# Reading a Nanobody Interface on FagA

The target is the FagA protein from Colwellia.

Target sequence: MYDNENHLQWGLCVIFTYFEIQTTAINSVRQKVRYAEDEDNPQLLSFWLMAEQTLFTASDINVSEDARWQLYQGQFRLLLDAICDNLLSEHWRQLCLDNIYRPLTDLNRISQCEASKKRLRHLWLELNITSQYFHC

Starting nanobody, numbered sequentially along the chain: QVQLVESGGGLVQAGGSLRLSCAASGFTISNMDGYWYRQAPGKEREWVAAIFVMMNDTEYADSVKGRFTISRDNAKNTVYLQMNSLKPEDTAVYYCYVFKRRSYWGQGTQVTVSA

Here is the predicted structure of the unmutated complex.
Amino acid sequence: MYDNENHLQWGLCVIFTYFEIQTTAINSVRQKVRYAEDEDNPQLLSFWLMAEQTLFTASDINVSEDARWQLYQGQFRLLLDAICDNLLSEHWRQLCLDNIYRPLTDLNRISQCEASKKRLRHLWLELNITSQYFHC
Amino acid sequence: QVQLVESGGGLVQAGGSLRLSCAASGFTISNMDGYWYRQAPGKEREWVAAIFVMMNDTEYADSVKGRFTISRDNAKNTVYLQMNSLKPEDTAVYYCYVFKRRSYWGQGTQVTVSA
Repeated sequence: MYDNENHLQWGLCVIFTYFEIQTTAINSVRQKVRYAEDEDNPQLLSFWLMAEQTLFTASDINVSEDARWQLYQGQFRLLLDAICDNLLSEHWRQLCLDNIYRPLTDLNRISQCEASKKRLRHLWLELNITSQYFHC
Repeated sequence: QVQLVESGGGLVQAGGSLRLSCAASGFTISNMDGYWYRQAPGKEREWVAAIFVMMNDTEYADSVKGRFTISRDNAKNTVYLQMNSLKPEDTAVYYCYVFKRRSYWGQGTQVTVSA
């Protein structure tokens, strides 16, 4: 089926604008998670992870194994950075620790070769180093 | 009482073998990752080996790879470190560490390898 050039350009423009709006919103949520800016909201972490998946599913890159790896690794990194931030409350850091196993589970599901398994083992080791500074 | 207790250390000649045990009581380790660390006198504690429950996999420090094996027995609630081809530079206090949401350290067991 053939679409003329005006329909294709118009569709791409709408899609691009939608992604820009979604990217701005997700950055705000990431900031709230990273810096505990809404720590009285127990659903914030679940909302964030759902929003990350929704944005990824709507993108053209959602079928790439590397893009899926980068998505989950980014979630892991954000949570680990919050866990390590001694300026944040122990309560919030513990909630981040409880949720860091979600991106690790997703990484385990998609890590099928030795190279990706080695990358994942190193992420687990990084978490272990961080956990030694939790004494509760 | 919650505790993690290492055993199996001792004096051994270079080239020998030891098996360290790390038994948990008061909690279950079957869903927790297991780790061995060691600290030689005057040195910082260093990681030796890990066993990852979710990955069903292991990893080792380069200095012990091929000589040491970490394993677990969930029925005995115990993590092990089999140490073969021991060298004097393996002399250290060995610590067991387990982690998921909570972390537990053992008190350590001395391993001394004589030339």

The structures and binding effects described here are all computed; none has been measured.

## F99Y

The template, meaning the best design so far, is at first the starting nanobody itself. What happens when F99, in the binder's CDR3, becomes tyrosine?

Prediction: F99Y underperforms the template by a wide margin in silico, and the template stays as it is. In the template, F99 packs against the target's L97, L127 and S131. With Y99 the model settles on no reliable docked arrangement, so there are no new contacts to read. Tyrosine is phenylalanine plus a hydroxyl group, and a likely reason is that this polar addition suits a largely greasy contact poorly.

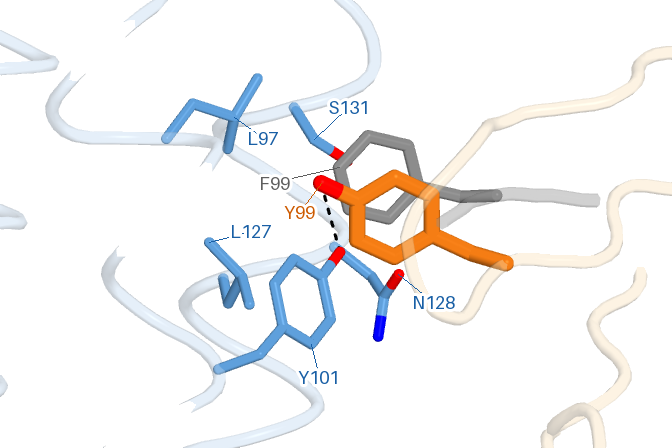
Close-up of F99Y, with the old side chain in gray, the new one in orange and the target's L97, Y101, L127, N128 and S131 in blue. In every panel, a dashed line is a polar contact in that particular model; the discussion ignores those that don't recur across predictions.

## M55I

Next to CDR2. How does the design respond when M55 gives way to isoleucine, another nonpolar residue but a branched and stiffer one?

Prediction: M55I outperforms the template in silico and becomes the new template. M55 packs on the target's K117, L120, R121 and W124; I55 keeps L120 and W124, drops K117 and R121, and reaches N108. Elsewhere, the binder's D33 gains a hydrogen bond to W124 and E59 gains one to H122, while M54 loses its contacts with N108. The stiffer side chain may have less freedom to lose on binding, though the contact changes are too mixed to prove it.

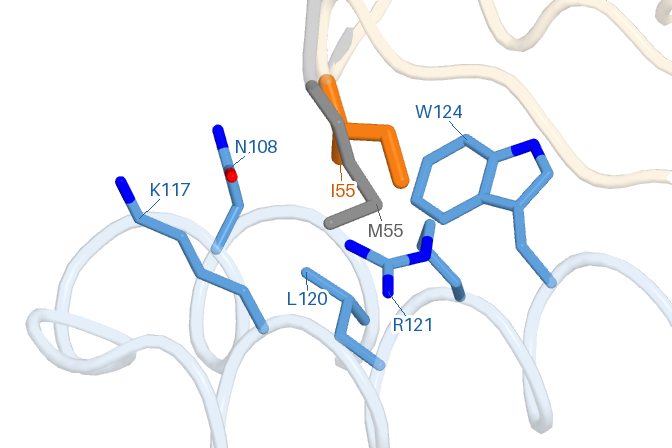
Close-up of M55I with the target's N108, K117, L120, R121 and W124.

## M54L

The neighboring CDR2 residue is also a methionine. Does M54 accept leucine, which is similar in size and equally nonpolar?

Prediction: M54L performs on a par with the template in silico, so it is not carried forward. Before the replacement, M54 packs on the target's W124; afterward, L54 does the same. The simplest inference is that one nonpolar side chain stands in for another here, and W124 is covered either way.

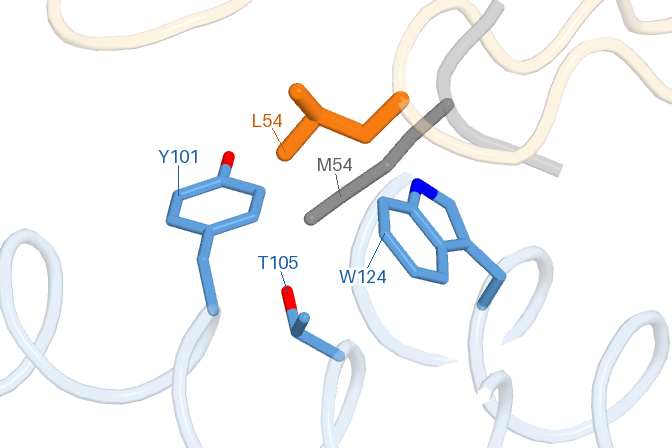
Close-up of M54L with the target's Y101, T105 and W124.

## D33A/Y97L

Two replacements now arrive together: D33 in CDR1 becomes alanine, and Y97 in CDR3 becomes leucine. Can the template absorb both?

Prediction: the pair underperforms heavily in silico, and the template is unchanged. In the template, D33 hydrogen-bonds to the target's W124 and N128, while Y97 hydrogen-bonds to S131 and packs on Q132. Neither alanine nor leucine has a side chain able to form such bonds, which may be why the model no longer finds a dependable pose. This step alone can't say which replacement matters more.

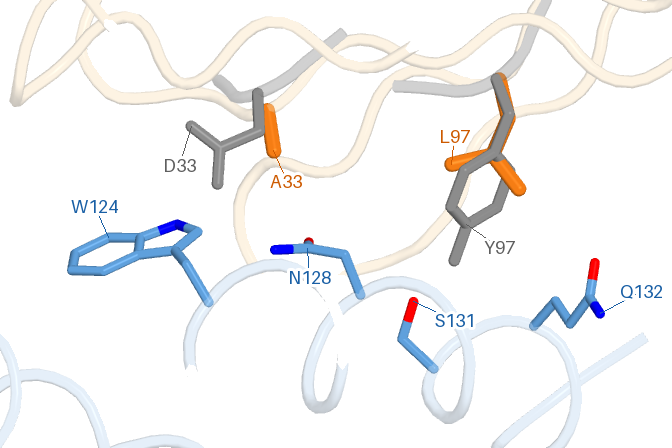
Close-up of Y97L and D33A, the variant laid onto the earlier design's pose, with the target's W124, N128, S131 and Q132.

## D33N/Y35N

Position 33 returns, this time with a polar substitute. What if D33 and Y35, both in CDR1, become asparagines?

Prediction: D33N/Y35N outperforms the template in silico and replaces it. D33 gives up its hydrogen bonds to the target's W124 and N128, and N33 packs on W124 instead. N35 keeps the hydrogen bond to N128 that Y35 had, but not the packing. Around them, the binder's W47 now packs on I129 and F52 on N128. Perhaps an uncharged asparagine at 33 is easier to bury than a charged aspartate, but the two replacements come as a pair, so neither can be given the credit.

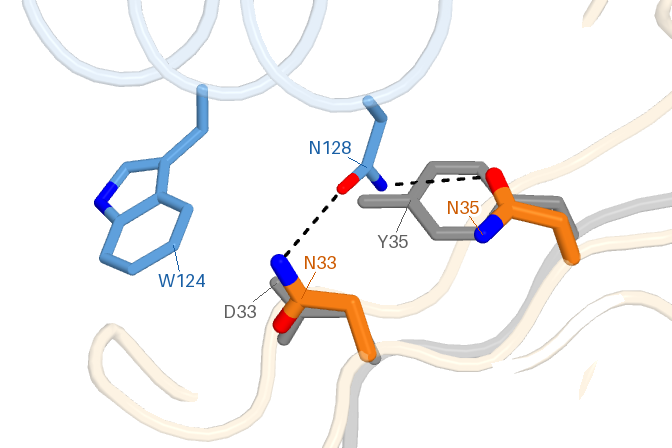
Close-up of D33N and Y35N with the target's W124 and N128.

## T58D

Here is a replacement that adds a negative charge to CDR2. Does T58D change the design's standing?

Prediction: it makes no real difference in silico, and the template stands. T58 lies at the edge of the interface, grazing the target's R121, and D58 does no more. Opposite charges attract, so an aspartate near an arginine sounds promising, yet the model shows no salt bridge. A plausible reading is that this position is too marginal for its side chain to count.

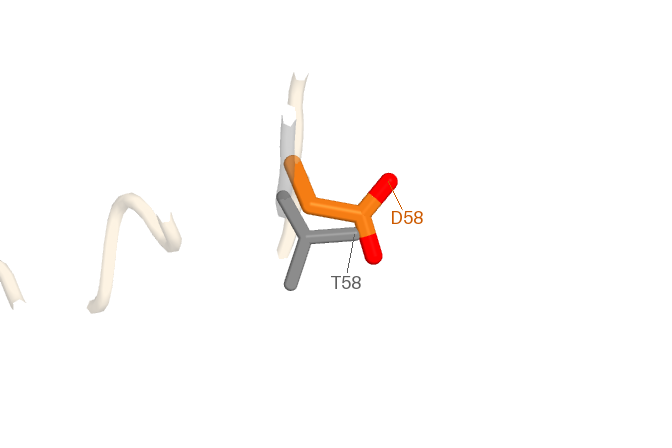
Close-up of T58D, where no target residue is close enough to be drawn.

## Y97L

Y97L appeared earlier beside D33A. What does it do by itself, now that the template carries N33 and N35?

Prediction: Y97L roughly equals the template in silico and is not adopted. Y97 hydrogen-bonds through its side chain to the target's S131 and Q132 and packs on Q132; L97 merely packs on S131. Meanwhile the binder's S103 gains hydrogen bonds to the backbone of F134 and C136, and Y104 packs on C136. These gains may offset the loss. The result also casts some suspicion on D33A in the earlier pair, but only some, because the template has changed since.

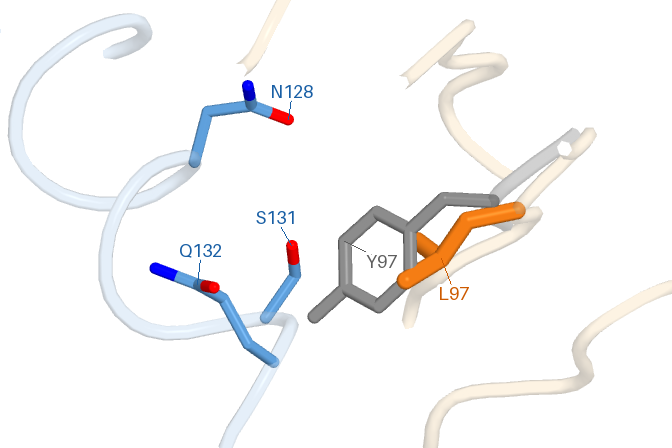
Close-up of Y97L with the target's N128, S131 and Q132.

## N33R/F52G

Now one side chain grows and another vanishes: N33 in CDR1 becomes arginine, and F52 in CDR2 becomes glycine. Where does that leave the design?

Prediction: far behind, as the pair severely underperforms the template in silico. The template is kept. F52 packs on four target residues, R121, W124, L125 and N128, and N33 packs on W124. The variant has no trustworthy pose. Glycine has no side chain to replace the lost aromatic surface, which probably contributes, but the bulky, charged R33 could be equally to blame.

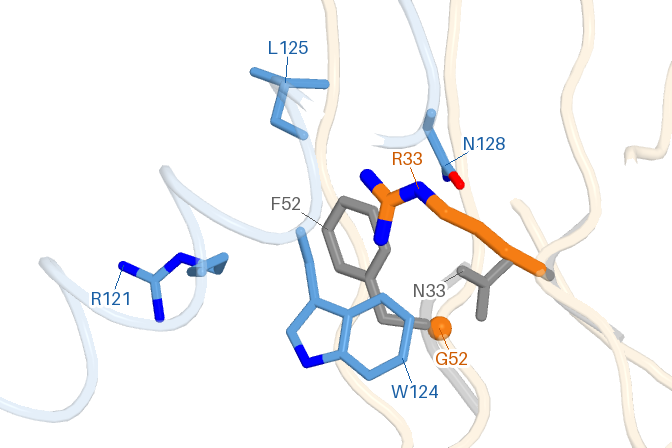
Close-up of F52G and N33R, the variant laid onto the earlier design's pose, with the target's R121, W124, L125 and N128.

## M54L/F99Q

M54L is back, joined by a polar replacement in CDR3, F99Q. Does the combination hold up?

Prediction: it underperforms by a large margin in silico, and the template remains. M54 packs on the target's Y101 and W124, and F99 on L97, L127, S131 and F134; the variant yields no pose firm enough to compare. Since M54L alone is neutral on an earlier template, F99Q is the likelier culprit. Glutamine would put a polar amide where a nonpolar ring sits, though the pairing leaves room for doubt.

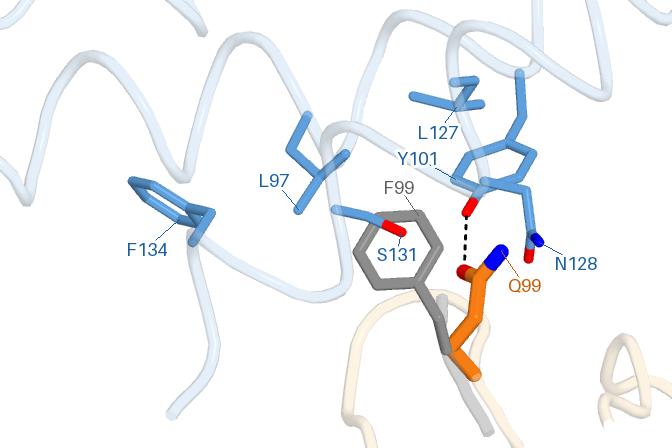
Close-up of F99Q with the target's L97, Y101, L127, N128, S131 and F134.

## D57N

D57, in CDR2, forms a salt bridge. What is the price of neutralizing it with asparagine?

Prediction: next to nothing, for D57N neither outperforms nor underperforms the template to any meaningful degree in silico. It is not carried forward. The salt bridge to the target's R121 disappears, while N57 still packs on that residue. The binder's E59 keeps its own salt bridge to R121 and gains a hydrogen bond to H122, which may be why the lost charge goes unmissed.

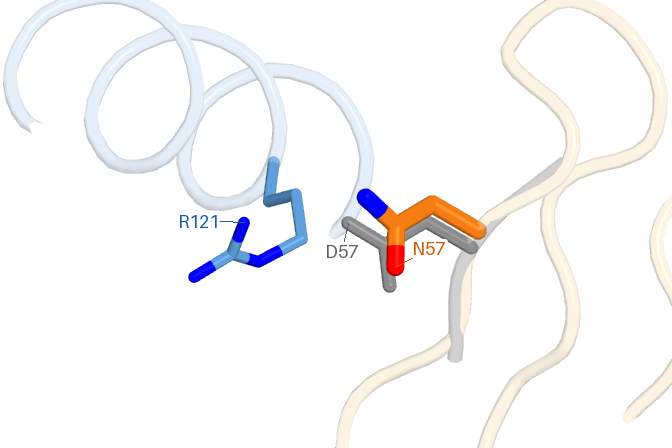
Close-up of D57N with the target's R121.

## F52Y/Y97V

Suppose F52 in CDR2 gains a hydroxyl, as tyrosine, while Y97 in CDR3 shrinks to valine. Is that a fair exchange?

Prediction: no, the pair underperforms the template in silico, though less drastically than the worst variants so far. The template is retained. Y52 packs on the same target residues as F52: R121, W124, L125 and N128. V97 loses the hydrogen bonds to S131 and Q132 and hardly meets S131. The binder's E59 also loses its salt bridge to R121. Y97L sheds the same hydrogen bonds without penalty, so their loss is not a full explanation, and the contacts don't settle which replacement is responsible.

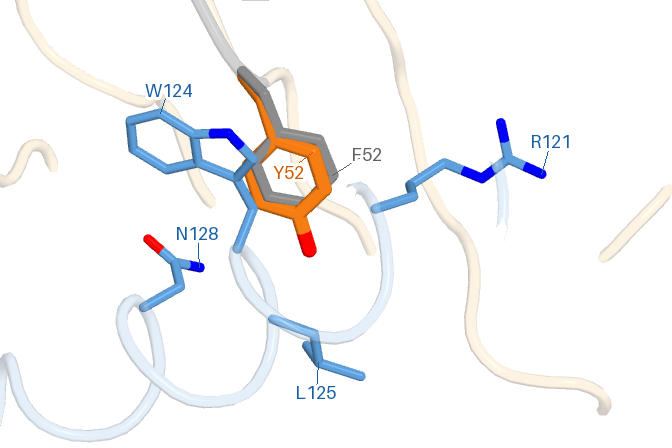
Close-up of F52Y with the target's R121, W124, L125 and N128.

## Y97W/R101Y

Two CDR3 positions take on new aromatic rings: Y97 becomes tryptophan and R101 becomes tyrosine. Do larger surfaces help?

Prediction: Y97W/R101Y falls far short of the template in silico, which therefore stands. W97 packs on the target's N128, S131 and Q132 but makes none of Y97's hydrogen bonds. Y101 still packs on D98 and keeps a backbone hydrogen bond to Q94, but the salt bridge from R101 to D98 is gone. Losing that pairing of opposite charges may hurt, although the two effects can't be separated here.

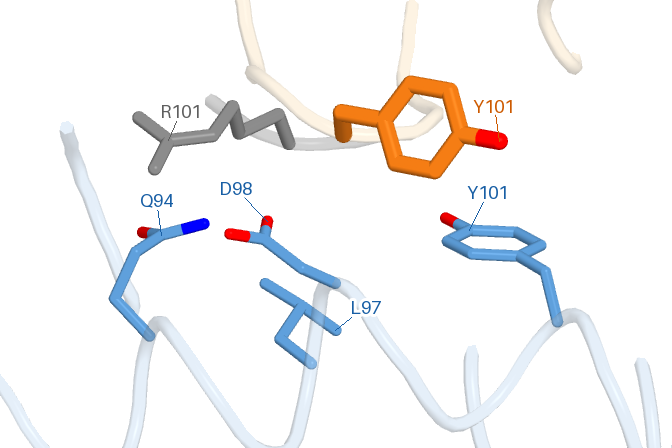
Close-up of R101Y with the target's Q94, L97, D98 and Y101.

## Y97F/F99R

In this CDR3 pair, Y97 loses its hydroxyl to become phenylalanine, and F99 becomes arginine. How does the design fare?

Prediction: very poorly, underperforming the template by a wide margin in silico, so nothing is carried forward. The template's Y97 bonds to the target's S131 and Q132, and its F99 packs among L97, L127, S131 and F134. The variant has no pose solid enough to interpret. Position 97 tolerates leucine, so suspicion leans toward F99R, which would bring a positive charge to a mainly nonpolar site. That remains an inference from a paired result.

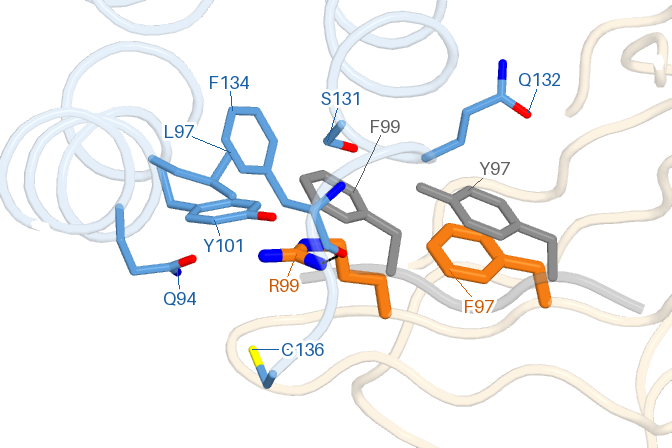
Close-up of F99R and Y97F with the target's Q94, L97, Y101, S131, Q132, F134 and C136.

## N35L/K100R

What if N35 in CDR1 turns nonpolar, as leucine, while K100 in CDR3 becomes arginine and so keeps its positive charge?

Prediction: N35L/K100R outperforms the template in silico and becomes the new one. N35 hydrogen-bonds to the target's N128; L35 packs on it instead. R100 repeats what K100 does, packing on Y101 and bonding to it through the binder's backbone. The binder's W105 gains packing on Q132, while F52 loses N128. Leucine may help by sparing the cost of burying a polar group, but the replacements are not tested apart, and the contacts give no decisive reason.

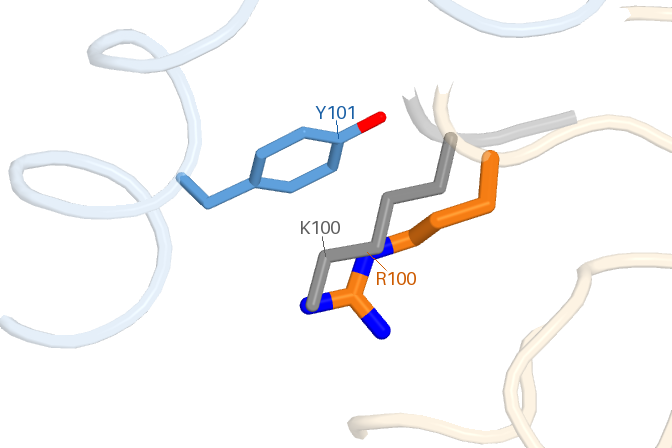
Close-up of K100R with the target's Y101.

## R102N

R102 sits in CDR3, beside residues that matter. Does replacing it with asparagine matter too?

Prediction: hardly, since R102N comes out level with the template in silico and is not adopted. Neither R102 nor N102 holds a lasting contact with the target. With no contact to lose, a neutral result is unsurprising.

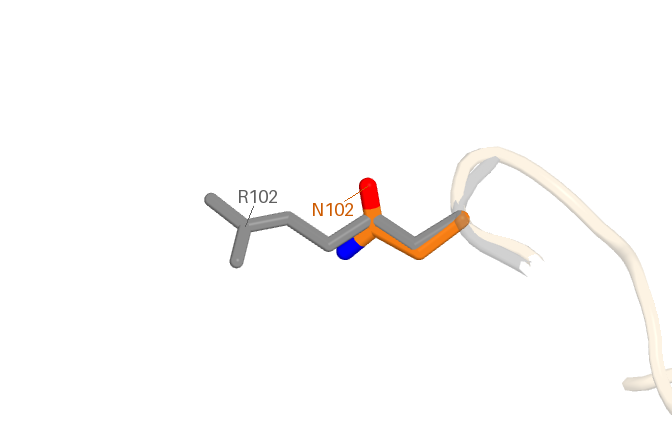
Close-up of R102N, where no target residue is close enough to be drawn.

## The design that remains

The overall best is the N35L/K100R design. Relative to the starting nanobody it carries D33N, Y35L, M55I and K100R, and it outperforms that start by a large margin in silico, with a confidently modelled interface.

Final sequence: QVQLVESGGGLVQAGGSLRLSCAASGFTISNMNGLWYRQAPGKEREWVAAIFVMINDTEYADSVKGRFTISRDNAKNTVYLQMNSLKPEDTAVYYCYVFRRRSYWGQGTQVTVSA

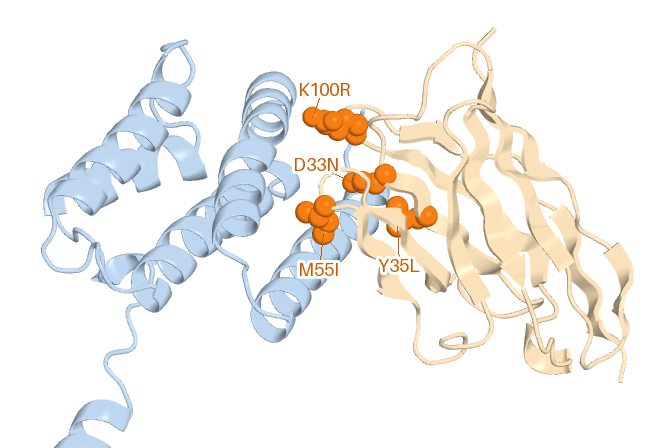
The whole final complex, with the target in pale blue, the binder in pale orange and the side chains that differ from the start as orange spheres.

## What this target wants from a binder

The predictions favor a nonpolar CDR2 surface over the target's W124. F52, M54 and I55 supply it, also touching L125, Y101, N108, L120 and R121. At 54, methionine and leucine are interchangeable; at 55, isoleucine is preferred to methionine. At 52, an aromatic ring is the safe choice, since glycine appears only in a failing pair.

They favor phenylalanine at 99 most clearly, against L97, S131 and F134. Tyrosine alone is heavily penalized there, and glutamine and arginine each appear in pairs that do badly.

Charge has its place at the rim. D57 and E59 face R121, though D57 can be neutralized without predicted cost. R101 faces D98, and keeping it is prudent, with the caveat that R101Y is seen only alongside Y97W.

In CDR1, asparagine at 33 and leucine at 35 belong to the best design, both meeting N128, but each arrived with a partner. At 97, tyrosine bonds to S131 and Q132, and leucine alone is tolerated; valine and tryptophan occur only in underperforming pairs. At 100, arginine serves in the best design, and its contact with Y101 is partly through the backbone.

What the predictions advise against is polar or charged groups at 99, and expecting much from 58 or 102, where the replacements examined change little.